The starting design is an 84-residue minibinder that lays its first and fourth helices against the helices of its target, a bacterial four helix bundle protein.

Target: MFKGPEKSRIVQLADTLADKIWDEVIKWDYFAKNTLGMQIVDAADSIGANIVESLGRFHIREQIRFLHISRGSLWETKRWLNRALRRKLLATKKFEELTGIVENLAPQLNAFITKKHNDGV

Starting binder: NNLINEVYYKFYEAVDAMMDGEDYEEAVEKLYEVAKKVNPELAEIIEKARSKLEKVDFEEDEDKYEDIVFDFADEFFEALDELQ

In silico complex, binder last:
Amino acid sequence: MFKGPEKSRIVQLADTLADKIWDEVIKWDYFAKNTLGMQIVDAADSIGANIVESLGRFHIREQIRFLHISRGSLWETKRWLNRALRRKLLATKKFEELTGIVENLAPQLNAFITKKHNDGV
Amino acid sequence: NNLINEVYYKFYEAVDAMMDGEDYEEAVEKLYEVAKKVNPELAEIIEKARSKLEKVDFEEDEDKYEDIVFDFADEFFEALDELQ
């Protein structure tokens, strides 16, 4: 459930990360785009999508499950960012920018999960 | 409930440490201490993951290492979810 007239801060941050990753991936050559690019875009888009799915669920256990899935997508996104750096598809500065957003999101998702558990019990 | 919340918090910290491929033993030990108070199965899942990770060199087989961590994360979450 969306609270108030705007998106939650966590969803906005997740979507910002996904959009920035998209902006990098579209620059990659055809092979990279259709291999690692597909993996990282899917993982990154799933972060925000699963948070939104959680907000739409009535039962707290379902909400927590979707937040866990989102956390998994965040882990996968970092995995693929590391691969993109190693394969020289990202400049170091861009890698640091994107992983900085990942590191900002992680504790917020963790706190959101524990808050949901507290509210539901 | 407060103990289960502590398990959730420490669980994600432990997985984050594992995924970074760095020294995760402190985070895992903190998780183990609270998890065994909640349910022995949770502690068993942690011990199984530790044993598997010790057999894999992160730098030699990063994919296998990460698969072990993802498998642990899913197994632990499912066991924790079933307690509720």

On the binder's first helix, Y8 rests against target I64, I113 and H117, while Y12, V15 and M19 gather around target W75. The fourth helix adds F70 and F77, and its acidic residues pair with target arginines. Every structure and outcome here comes from evaluating computer-built interfaces, with nothing measured.

What is your verdict on Y12->F in the first helix: a help, a hindrance, or neither? A predicted help. The ring stays against target W75, N110 and I113 but gives up R71 and its hydrogen bond to H68. Binder Y8 takes over that bond, which may make the hydroxyl dispensable. This variant becomes the reference, the best design so far, on which new mutations are made.

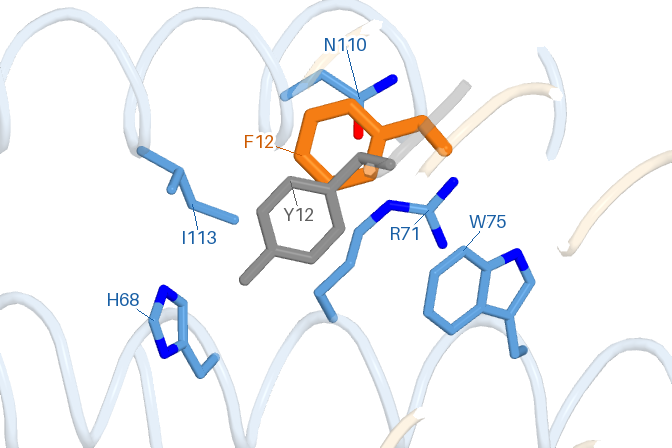
Y12->F beside target H68, R71, W75, N110 and I113, with the old side chain gray, the new orange and target residues blue. Here and below, any dashes link polar atoms that lie close in one sampled model; the text follows the consensus of the predictions, so the two can differ.

How do N1->S, F70->L and D81->L alter recognition of the target? Modelled recognition improves. L81 trades a hydrogen bond to target H68 for packing against R61, I64 and R65, whose hydrocarbon portions plausibly suit leucine. S1 gains a backbone hydrogen bond with target N118, while L70 only grazes the surface F70 covered. The trial cannot apportion credit, and all three carry forward.

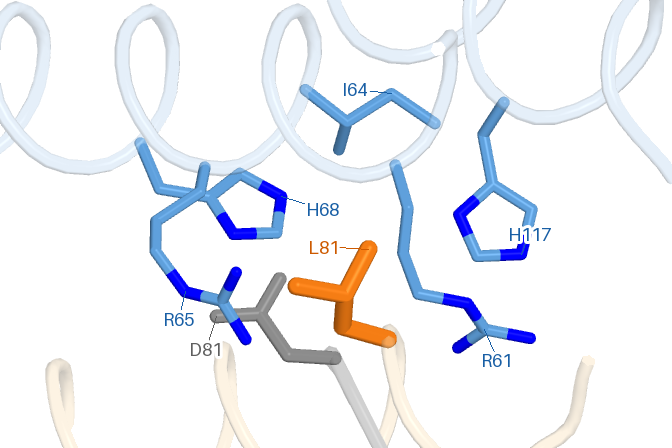
D81->L among target R61, I64, R65 and H68.

With F12->N, E78->W and Q84->Y, does the binder hold more tightly or more loosely than the reference? Far more loosely, by prediction. No reliable placement emerges, so the new contacts are unknown. Removing the ring against target W75 is one possible cause, as is losing E78's salt bridge to target R65.

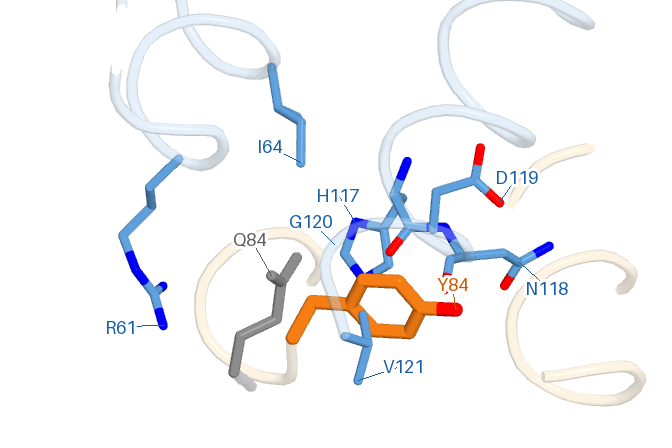
Q84->Y, overlaid on the earlier pose, near target R61, I64 and H117.

Does D63->W, in the fourth helix, reduce affinity? Yes, computed affinity falls sharply. Aspartate forms salt bridges with target R79 and R83, whereas tryptophan leans on W80 and R83. Added bulk apparently cannot replace that charge pairing.

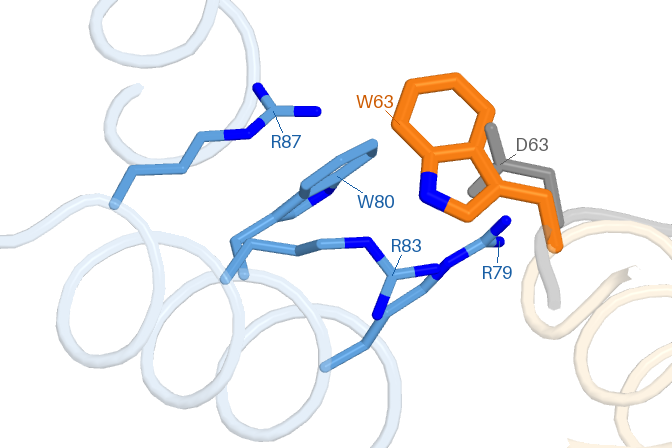
D63->W beside target R79, W80 and R83.

Should A14->V and E66->Q go into an affinity-maturation round? Yes, they are predicted to boost binding, and both join the reference. Q66 exchanges salt bridges with target R79 and R83 for a hydrogen bond to R79, and binder Q84 shifts toward target G120. Position 14 makes no lasting contact before or after, and the contacts leave the gain largely unexplained.

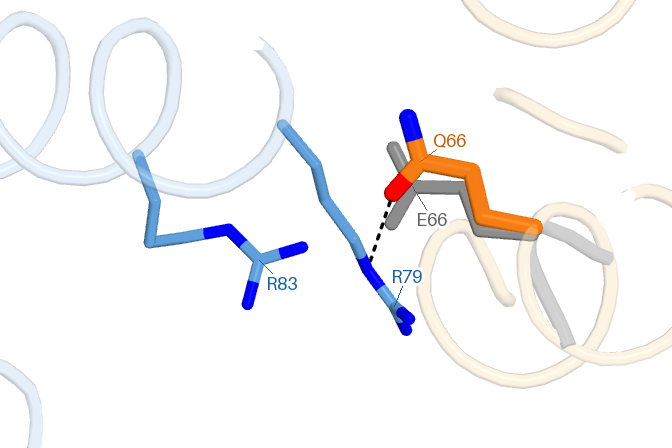
E66->Q beside target R79 and R83.

What do N5->Y, V15->F and F77->N do to affinity? They lower predicted affinity greatly. Y5 keeps the hydrogen bond to target N118, and F15 still meets target W75. N77, however, retains only H68 of the target's H68, R71 and W75 patch, so lost aromatic packing may contribute.

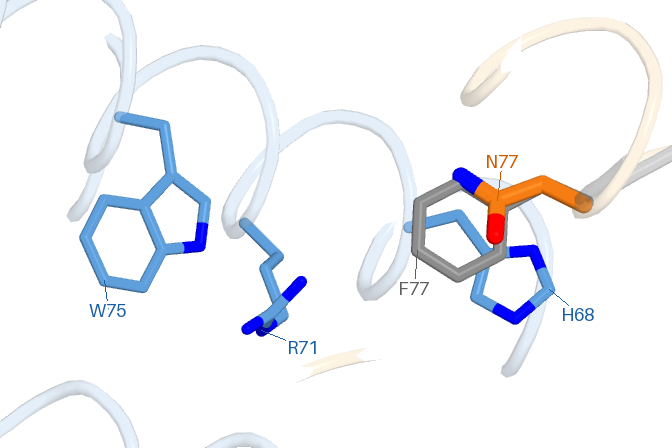
F77->N beside target H68, R71 and W75.

Are N5->E, F12->R and D67->E a help, a hindrance, or neither? A large hindrance in the model. The binder sits differently: position 5 leaves target N118 for R79 and R83, and position 67 loses its salt bridge to target R79. R12 abandons the site by target W75 and I113, which plausibly disfavors a charge.

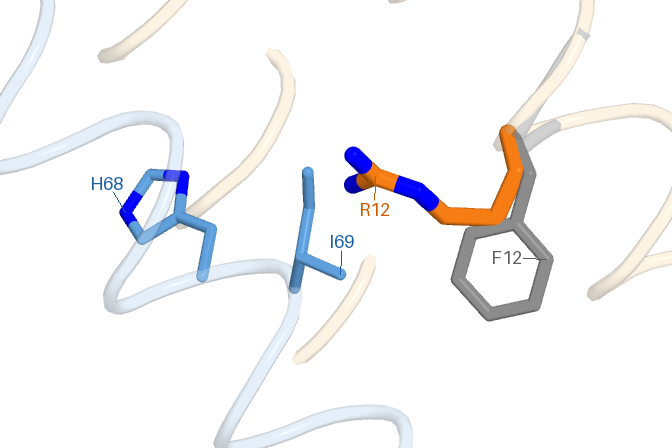
F12->R near target H68 and I69, with the old binder overlaid on the new pose.

How do Y8->S, D16->L and F77->L change recognition? Predicted recognition worsens greatly, and the model settles on no trustworthy arrangement. The mutations remove Y8's reach to target H68 and H117, D16's charge beside target R71, and F77's ring. Any of these losses could matter.

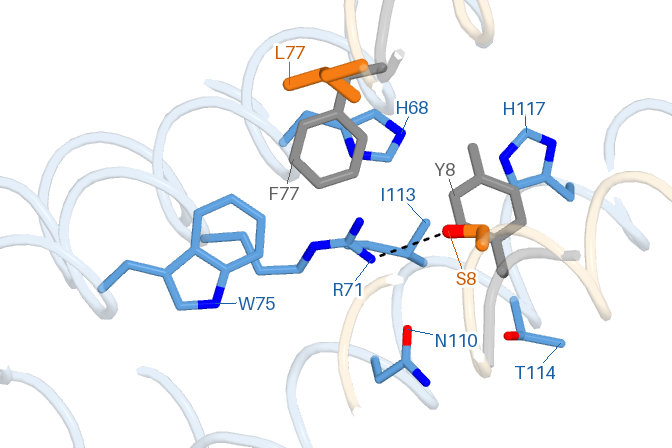
Y8->S and F77->L with target H68, R71, W75, I113 and H117.

Is binding tighter or looser with I4->T, D16->V and F77->M? Much looser, the model predicts, again without a dependable structure. In the reference, I4 touches target H117, while D16 and F77 both engage target R71 and W75. Valine cannot supply aspartate's polar bonds, though its share of the loss is uncertain.

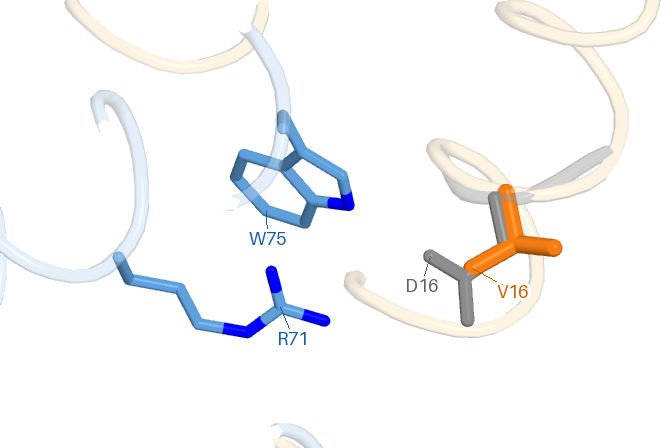
D16->V, overlaid on the earlier pose, beside target R71 and W75.

Do E78->D, E82->R and Q84->F reduce affinity? No, predicted affinity stays about level, and the reference stands. The salt bridges from E78 to target R65 and from E82 to target R61 disappear, while the terminal F84 lies against target R61, I64, H117 and G120. Either those bridges matter little or new packing offsets them.

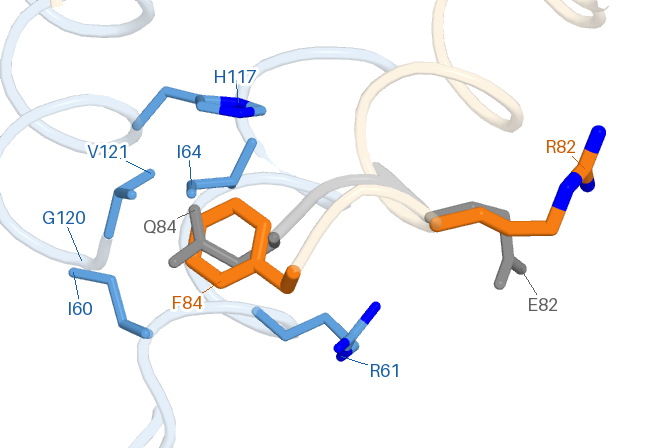
Q84->F and E82->R near target R61, I64, H117 and G120.

Do V15->S and M19->F belong in a maturation round? No, they are expected to undermine binding severely. S15 adds a hydrogen bond to target R71, and F19 reaches target W75 as well as R79. Yet binder Y8 loses its hydrogen bonds to target H68 and H117, suggesting that local gains come at a cost further along the helix.

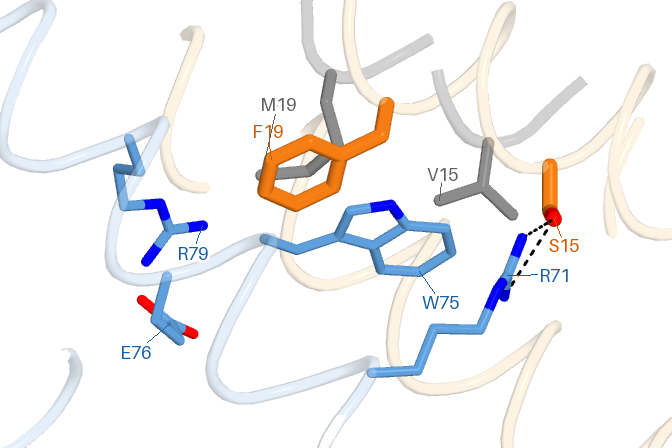
M19->F and V15->S beside target R71, W75, E76 and R79.

What happens to affinity with N5->L, D16->P and E62->F? It drops steeply in the prediction. L5 and F62 replace polar bonds to target N118, R83 and R86 with packing. P16 loses the salt bridge to target R71 and the hydrogen bond to W75, and proline may also distort the first helix.

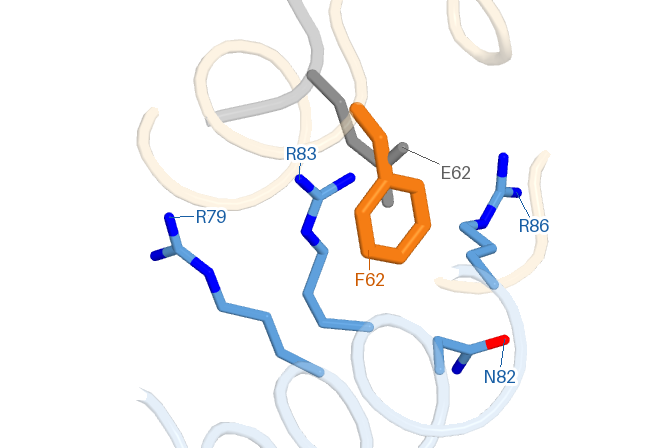
E62->F among target R79, N82, R83 and R86.

Would you call V15->I and L81->E a help or a hindrance? A major predicted hindrance. I15 still rests on target W75, but E81 loses target I64 and merely brushes R61 and R65. Despite the nearby positive charges, this site seems to prefer leucine, although the bulkier I15 may share the blame.

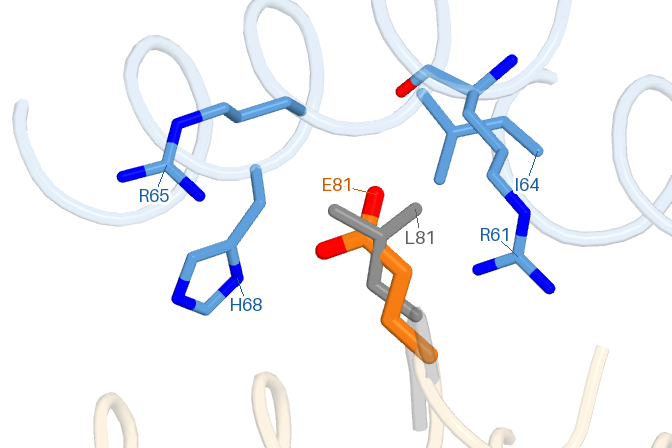
L81->E beside target R61, I64, R65 and H68.

How does Y9->N, in the first helix, affect recognition? Computed recognition is essentially unchanged, so Y9 stays. Tyrosine packs against target T114 and hydrogen-bonds to it, while asparagine scarcely reaches it. That contact appears expendable.

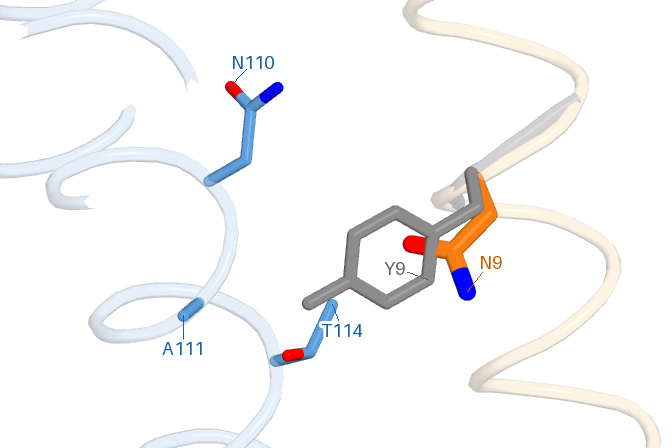
Y9->N near target N110, A111 and T114.

Does a variant with E62->D and E78->D bind more tightly or more loosely? Neither; it is predicted to bind about as well, and is not adopted. The shorter D62 keeps the salt bridges to target R83 and R86. D78 lets go of target R65, again at no evident cost.

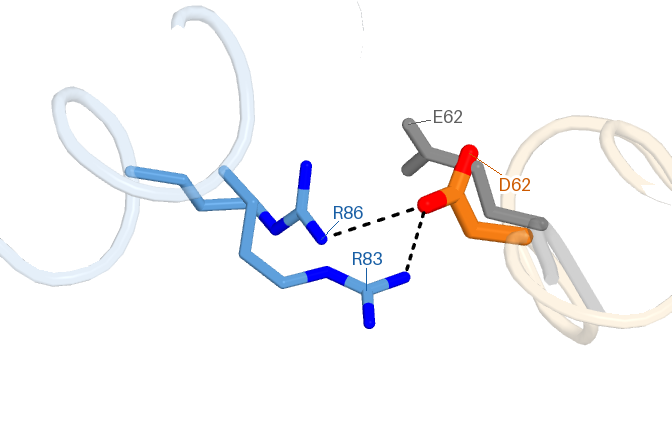
E62->D beside target R83 and R86.

Does N5->D weaken affinity? No, modelled affinity is much the same, and the reference keeps N5. Aspartate is close to asparagine in size and preserves the hydrogen bond to target N118, which probably explains the tolerance.

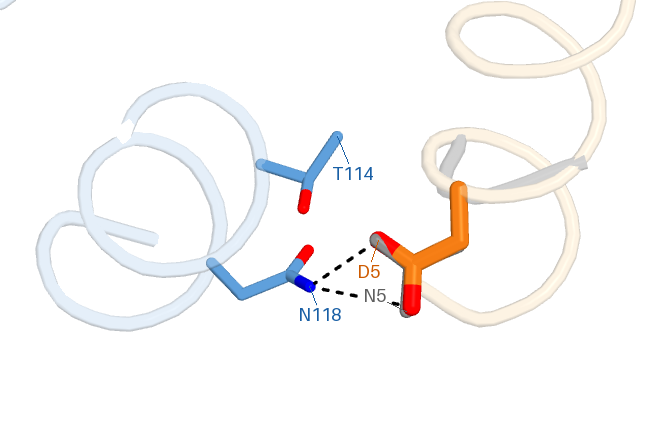
N5->D beside target T114 and N118.

Should Y9->D, F77->E and L81->D be taken into maturation? No, they are predicted to weaken binding. D9 leaves target T114, E77 touches only target H68, and D81 swaps leucine's packing for a backbone hydrogen bond with target R61. Acids seem to be poor substitutes for this hydrophobic stretch of the fourth helix.

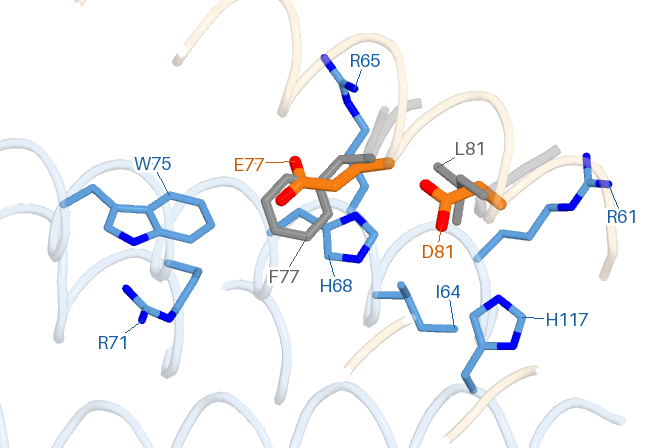
L81->D and F77->E among target R61, I64, R65, H68, R71 and W75.

The best design overall comes from the fifth trial and is predicted to bind far better than the start. It carries N1->S, Y12->F, A14->V, E66->Q, F70->L and D81->L.

Final binder: SNLINEVYYKFFEVVDAMMDGEDYEEAVEKLYEVAKKVNPELAEIIEKARSKLEKVDFEEDEDKYQDIVLDFADEFFEALLELQ

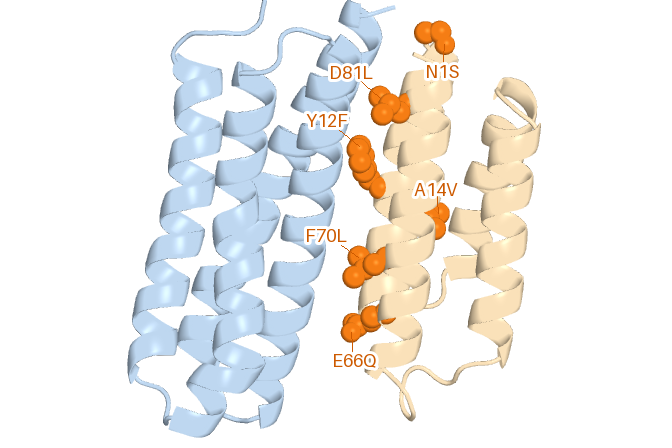
The final complex, with the target pale blue, the binder pale orange and side chains changed from the start as orange spheres.

What, then, does this target want? The predictions favor a hydrophobic center, with binder F12 against target W75 and I113, V15 on W75, F77 across target H68, R71 and W75, and L81 beside target I64. Around it they favor polar partners: Y8 for target H68 and H117, D16 for target R71 and W75, and acids at binder positions 62 and 63 for target R79, R83 and R86. Of these, only F12 and D63 are tested by single mutations, so the rest remain inferences.

Binder positions 5, 9 and 78 tolerate some small polar replacements. The predictions disfavor polar or charged residues at 12 and 77, acids at 81, and nonpolar replacements for D16 or D63. A nearby target arginine does not always call for an acid: R79 and R83 appear to reward one at binder position 63, while R61 and R65, together with I64, appear to prefer leucine at position 81.